Tuning a minibinder against a carboxymuconolactone decarboxylase family protein

The surface this binder covers is a mostly helical patch near the N-terminus of a carboxymuconolactone decarboxylase family protein. It mixes greasy side chains, including phenylalanine, leucine and isoleucine, with polar and acidic ones. The binder is a helical miniprotein of 73 residues that meets the patch mainly through its second, third and fourth helices.

The target sequence: MNQNRFEIGLEQLTKIDGSAGETVIESLQDICPDLAKFTIEYPFGDIYTRQGLDLKSREIATVAALTAMGNCQPQLKVHLHAALNVGCTEEELKEVILQMSVYAGFPAALNGMFAFKDVLNESKDA

The starting binder: QPKLLTRRGLRYARRYARRAGSPRAREALAAVERSYARMKGRVPVHQAVIYFAYYDGLSKREMRRLRRRLRRL

Modelled complex:
């Protein structure tokens, strides 16, 4: 087998969210190319390719985690786009974000919902 | 919907790698070729650009230039 973790991760990321990999590489190339490499090869090469959860379930879990953590708005928006792309519905993602009001409070849930509103508007404008 | 690498684009990538003439550019092309085979020719342009950026160390400017060329073909 000639594919390495980076190639596997990039193929997976391309499937999930098209151009996101290029954005990550380009934005980090002049300051820390290795961070871009690790961001592709580990989450998308090593973790997301495991058989234990499907991509839809993985994106739901990721949206929940990033919403609850807060302070992750760019990454949350990336994963909201990815979630829609792999088959999550608008209604499902609203429910996930709303549920974070229970575990992370209203500020996190509100910020997550506003990020999702932005994502939905971006999808319509595309 | 991402722009896919065409047969003309793949030929350009091969020439691009030859002009660079380095082992790193050859590695980048090999990764493009592996994905091209694995994905039955359905490789987005941005994926090819990323392989060159990663293996051959393209600058932001070089990435944008390669992307523009491949998207036209």

Each design makes one or two swaps in the parent sequence, meaning the best binder so far. All structures and binding outcomes here are computed, and none has been checked by experiment.

The first design swaps Y to F at position 54 and is predicted to bind about as well as the start. Either ring, on helix 3, rests against the target's F6 and K37, so the tyrosine hydroxyl appears to add little. The swap is not kept.

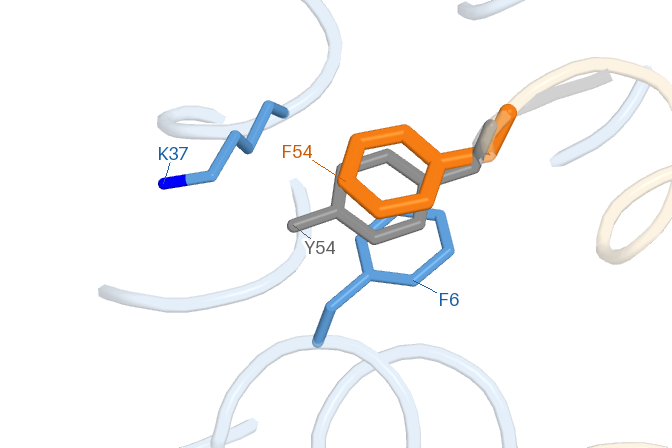
Y to F at position 54 beside target F6 and K37, with the old side chain in gray, the new one in orange and target residues in blue. These views use one predicted model apiece and draw its polar contacts as dashes; a bond that most other predictions lack is treated as absent in the text.

Swapping A to T at position 53 leaves predicted binding about level. The alanine, also on helix 3, hydrogen bonds through its backbone to target Q29. Threonine instead lies against target I25 and Q29, perhaps a roughly even trade, and the parent sequence stands.

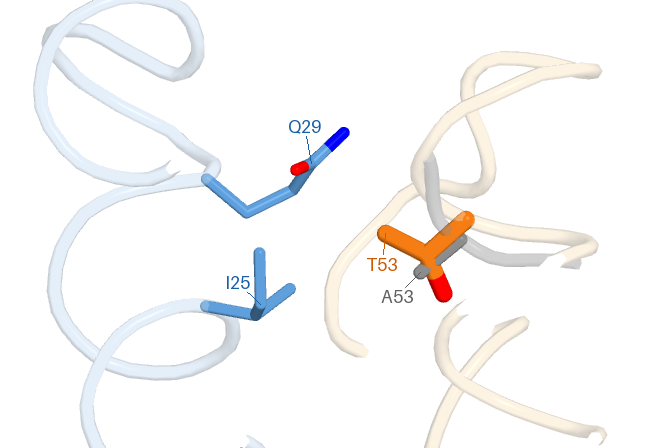
A to T at position 53, with target I25 and Q29.

Next come M to R at position 63 and R to F at position 64, which together rank about the same as the parent sequence. On helix 4, the new R63 gives up methionine's contact with target I25 but reaches Q29 and forms a salt bridge with E26. F64 loses the old bridge to that glutamate and finds no lasting partner, while binder K60 loses its bridge to target D30. Moving the positive charge along by one position may offset these losses. Neither swap carries forward.

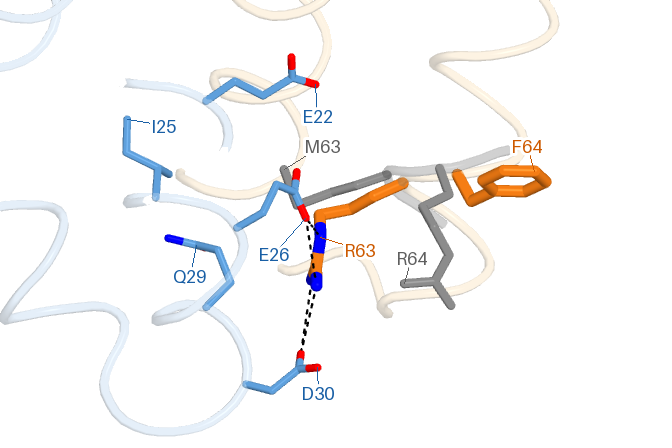
M to R at position 63 and R to F at position 64, with target I25, E26, Q29 and D30.

A design with R to I at position 34 and V to L at position 49 is predicted to bind worse. In the parent sequence, R34 on helix 2 forms a salt bridge with target E7, and V49 on helix 3 only grazes target E22. Isoleucine cannot make that charge pair, but the altered binder cannot be placed reliably on the target, so there are no new contacts to show which swap is responsible. Both are dropped.

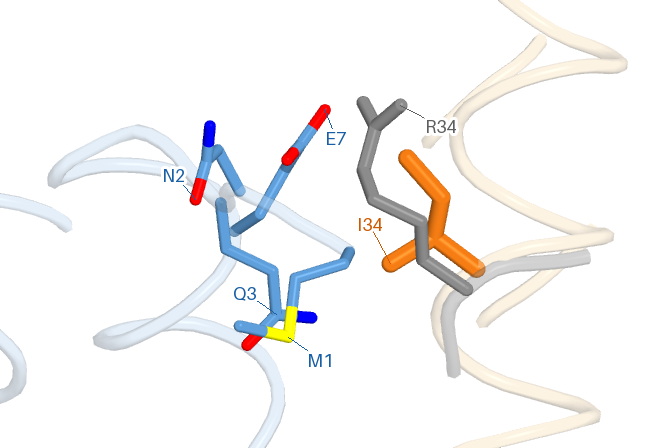
R to I at position 34, with target M1, N2, Q3 and E7.

Combining Y to F at position 51 with K to R at position 60 is expected to make little difference. On helix 3, F51 meets target F6, E7 and L10 just as the tyrosine does, suggesting that the ring does the work. On helix 4, R60 stays against target E26 and D30, though without lysine's salt bridge to D30. The parent sequence is unchanged.

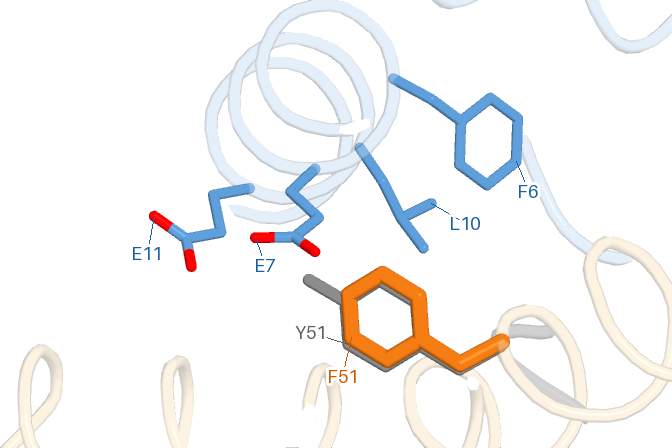
Y to F at position 51, with target F6, E7, L10 and E11.

Changing Q to M at position 47 is predicted to improve binding. The glutamine on helix 3 touches target L10 and hydrogen bonds to T14. Methionine lies along target L10, E11 and T14, while the binder's neighboring H46 picks up a hydrogen bond to T14. A flexible, nonpolar side chain plausibly fits better against the leucine and the carbon-rich parts of the other two residues. This design becomes the parent sequence.

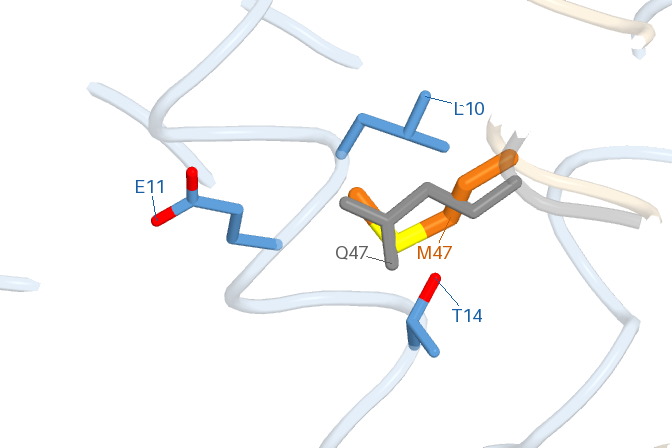
Q to M at position 47, with target L10, E11 and T14.

With M47 in place, Y to V at position 54 is predicted to strengthen binding. Valine keeps the contacts with target F6 and K37 and adds I25. The design comes out ahead even though binder Y55 loses its hydrogen bond to target E7 and binder K60 lets go of target D30. Since phenylalanine changes little here, the likely benefit is a compact, branched shape that suits the target's nonpolar side chains better than a ring. V54 joins the parent sequence.

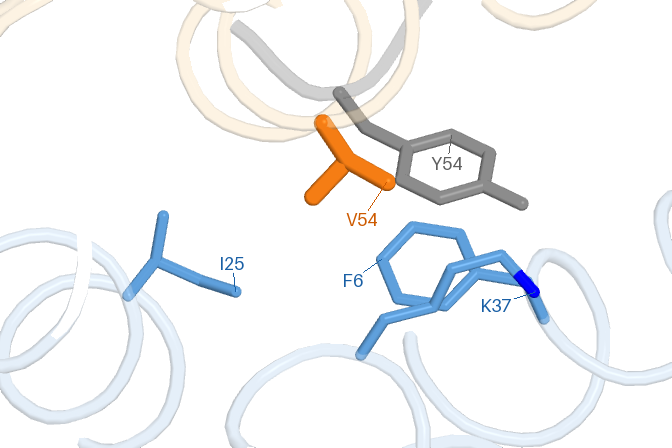
Y to V at position 54, with target F6, I25 and K37.

The next design pairs Y to R at position 36 with I to T at position 50, and it ranks better. Position 36, on helix 2, has no persistent contact with the target before or after. On helix 3, T50 keeps isoleucine's contacts with target F6 and L10 but loses G21, E22 and I25. Elsewhere, binder R38 and V49 settle against target E11 and E22 respectively, and binder Y55 regains its bond to target E7. Binder M39 leaves target E11, and binder H46 loses its hydrogen bonds to target T14 and G18. This reshuffle offers no clear explanation, and neither swap can be credited alone. Both carry forward.

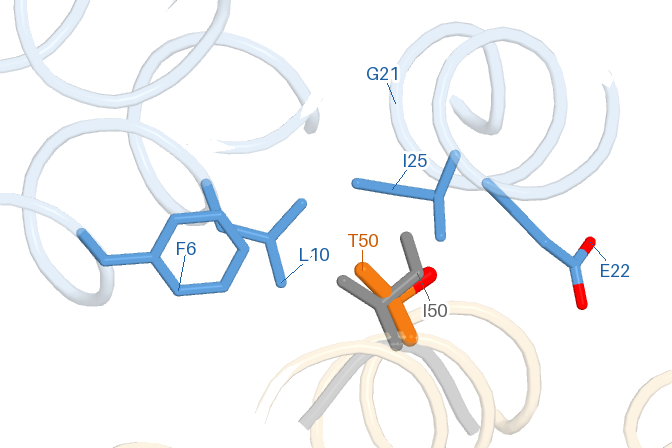
I to T at position 50, with target F6, L10, G21, E22 and I25.

Swapping R to H at position 34 along with V to Y at position 54 is predicted to weaken binding. Histidine makes a hydrogen bond to target E7 where arginine makes a salt bridge, and tyrosine keeps target F6 and K37 but loses I25. Undoing the earlier valine swap probably accounts for at least part of the decline, though the histidine may contribute. The parent sequence keeps R34 and V54.

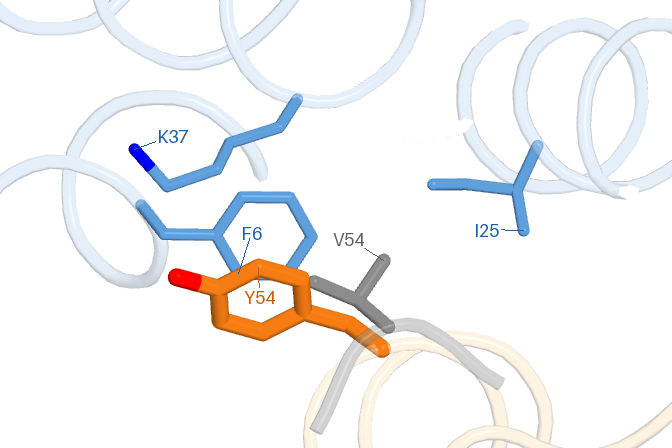
V to Y at position 54, with target F6, I25 and K37.

A to G at position 53 is expected to hurt. The backbone hydrogen bond to target Q29 survives, and binder R38 and M63 even gain contacts with target Q3 and Q29 respectively, so the contacts do not explain the result. Glycine's flexibility tends to destabilize helices, which could be why it fares poorly where threonine is tolerated. Alanine stays.

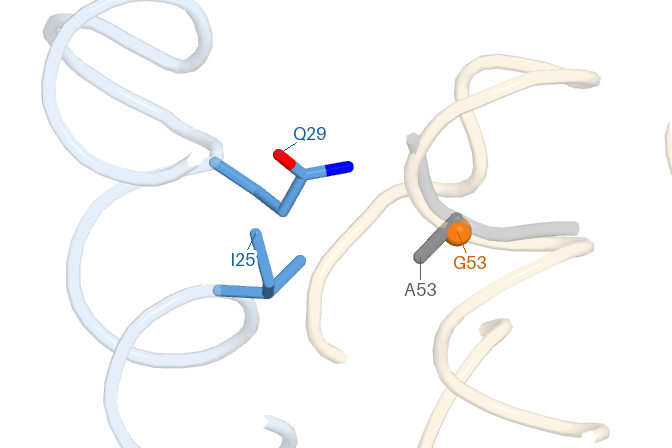
A to G at position 53, with target I25 and Q29.

With R to K at position 38, the design ranks about level with the parent sequence. The arginine on helix 2 forms salt bridges with target E7 and E11. Lysine holds on to E11 and, in place of E7, finds a hydrogen bond to target Q3. Either positive side chain seems to suit this acidic stretch, and the swap is set aside.

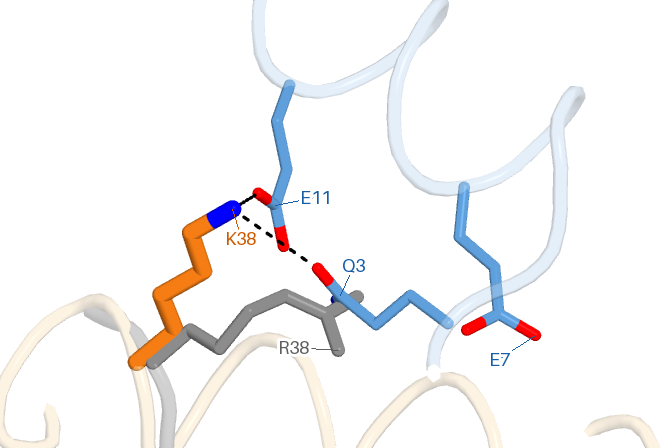
R to K at position 38, with target Q3, E7 and E11.

Together, R to T at position 34 and R to L at position 64 are predicted to leave binding much as it is. Their salt bridges to target E7 and E26 disappear, with T34 resting against target Q3 and L64 only brushing E26. Binder R38 also trades its bridge to target E7 for contact with Q3. The bridges may be worth little because exposed charges interact well with water anyway, or the new contacts may compensate. Neither swap is kept.

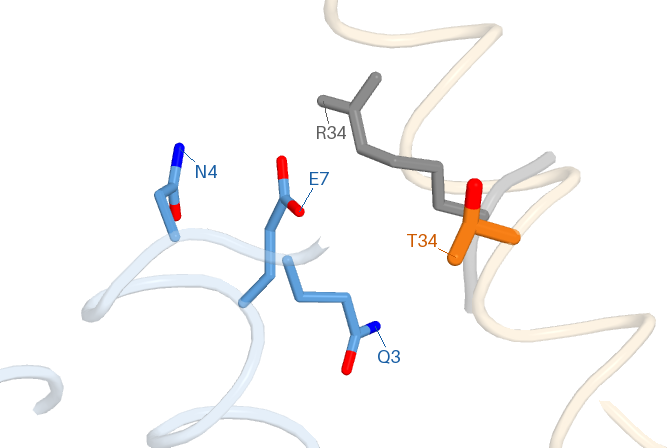
R to T at position 34, with target Q3, N4 and E7.

Y to S at position 55 is expected neither to help nor to hurt. The tyrosine on helix 3 hydrogen bonds to target E7, whereas the much shorter serine has no consistent partner. That bond appears dispensable, and the parent sequence remains as it is.

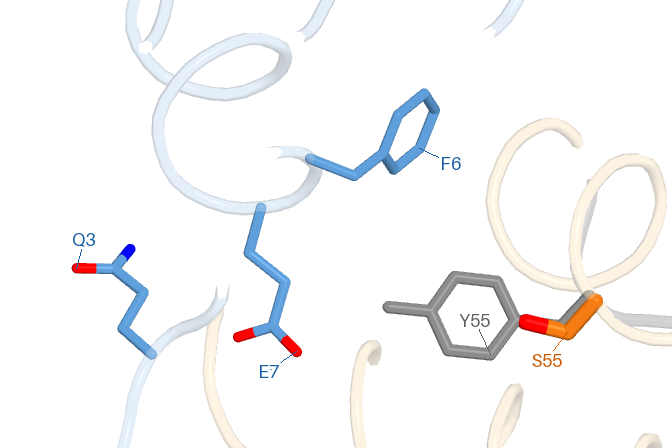
Y to S at position 55, with target Q3, F6 and E7.

A design carrying M to W at position 47 and Y to K at position 51 is predicted to bind far worse. Tryptophan still covers target L10, E11 and T14, and adds a hydrogen bond to T14. Lysine, however, loses the ring's contacts with target F6 and L10 and scarcely reaches E7. The binder's helix 2 also loses contacts: A31 and R38 with target E7, and the hydrogen bond from S35 to target E11. Putting a charge in place of a ring on a greasy surface is a likely cause, but the bulky tryptophan could also disturb the fit. Both swaps are discarded.

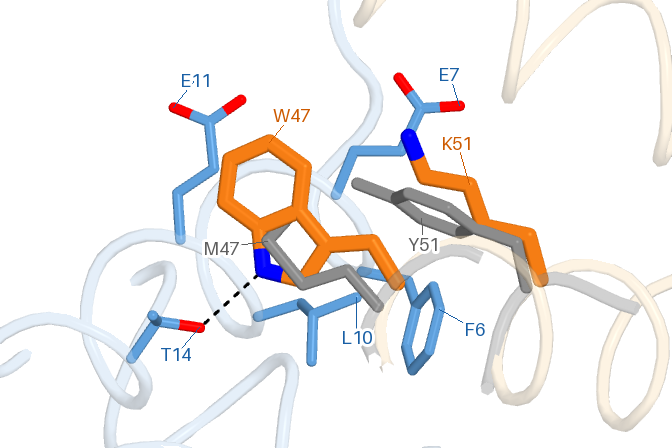
M to W at position 47 and Y to K at position 51, with target F6, E7, L10, E11 and T14.

Changing Y to I at position 55 has little predicted effect on binding. Like serine, isoleucine gives up the hydrogen bond to target E7 without settling against anything else, while binder R38 gains a contact with target Q3. Similar results from such different side chains suggest a permissive position. Tyrosine is retained.

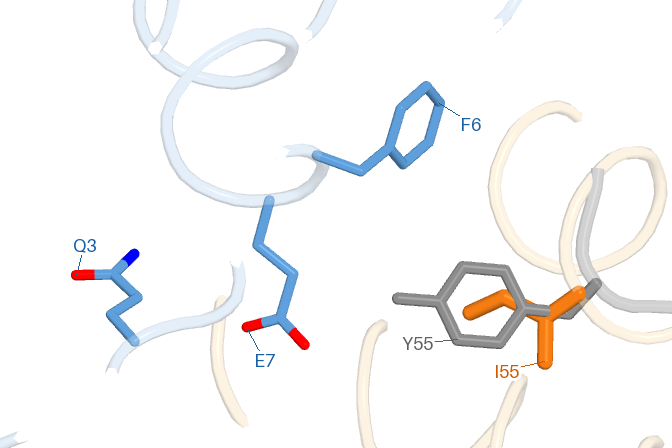
Y to I at position 55, with target Q3, F6 and E7.

Swapping H to E at position 46 is predicted to impair binding. The histidine on helix 3 lies against target T14, S19 and E22, and glutamate keeps only E22. New contacts from binder P44 to target T14 and from binder T50 to the backbone of target E22 apparently do not compensate. The smaller footprint and repulsion between two glutamates are both plausible causes, and histidine stays.

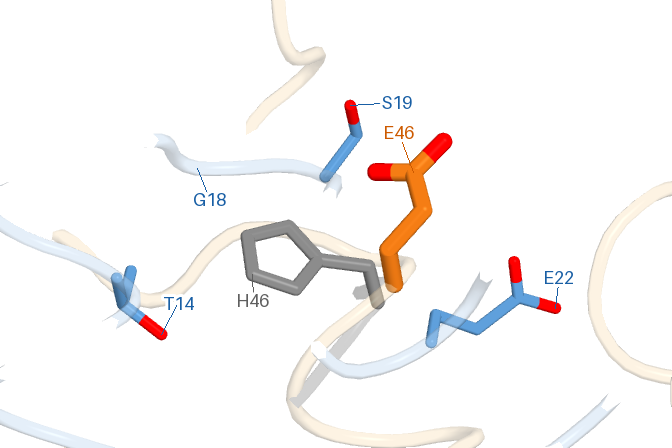
H to E at position 46, with target T14, G18, S19 and E22.

The best design overall carries Y to R at position 36, Q to M at position 47, I to T at position 50 and Y to V at position 54. It is predicted to bind far better than the start, and its interface is modeled with confidence.

The final binder: QPKLLTRRGLRYARRYARRAGSPRAREALAAVERSRARMKGRVPVHMAVTYFAVYDGLSKREMRRLRRRLRRL

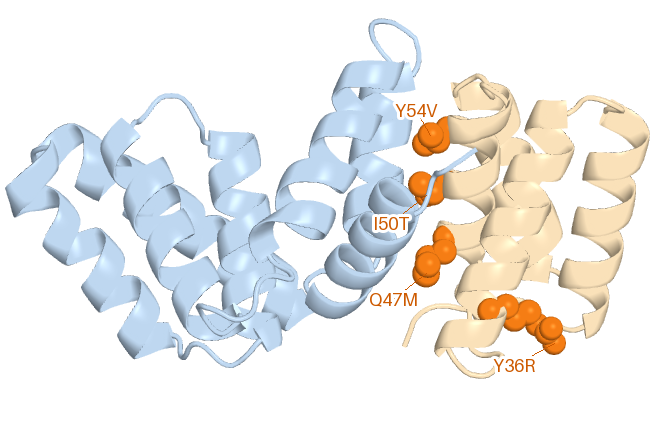
The final complex, with the target in pale blue, the binder in pale orange and the side chains that differ from the start as orange spheres.

The predictions favor a binder whose helix 3 covers the target's nonpolar F6, L10 and I25 with well-fitted side chains. That means flexible, nonpolar methionine at position 47, an aromatic ring at 51, and compact valine over a ring at 54. Histidine at 46 and alanine or threonine at 53 suit the flanks. Threonine at 50 and arginine at 36 are favored as a pair, with their separate roles unknown.

Around that core, positive side chains on helices 2 and 4 meet the target's acidic E7, E11, E22, E26 and D30, though several of these salt bridges look replaceable, as does the side chain at binder position 55. The predictions argue against glycine at 53, glutamate at 46, isoleucine at 34 combined with leucine at 49, and above all tryptophan at 47 combined with lysine at 51.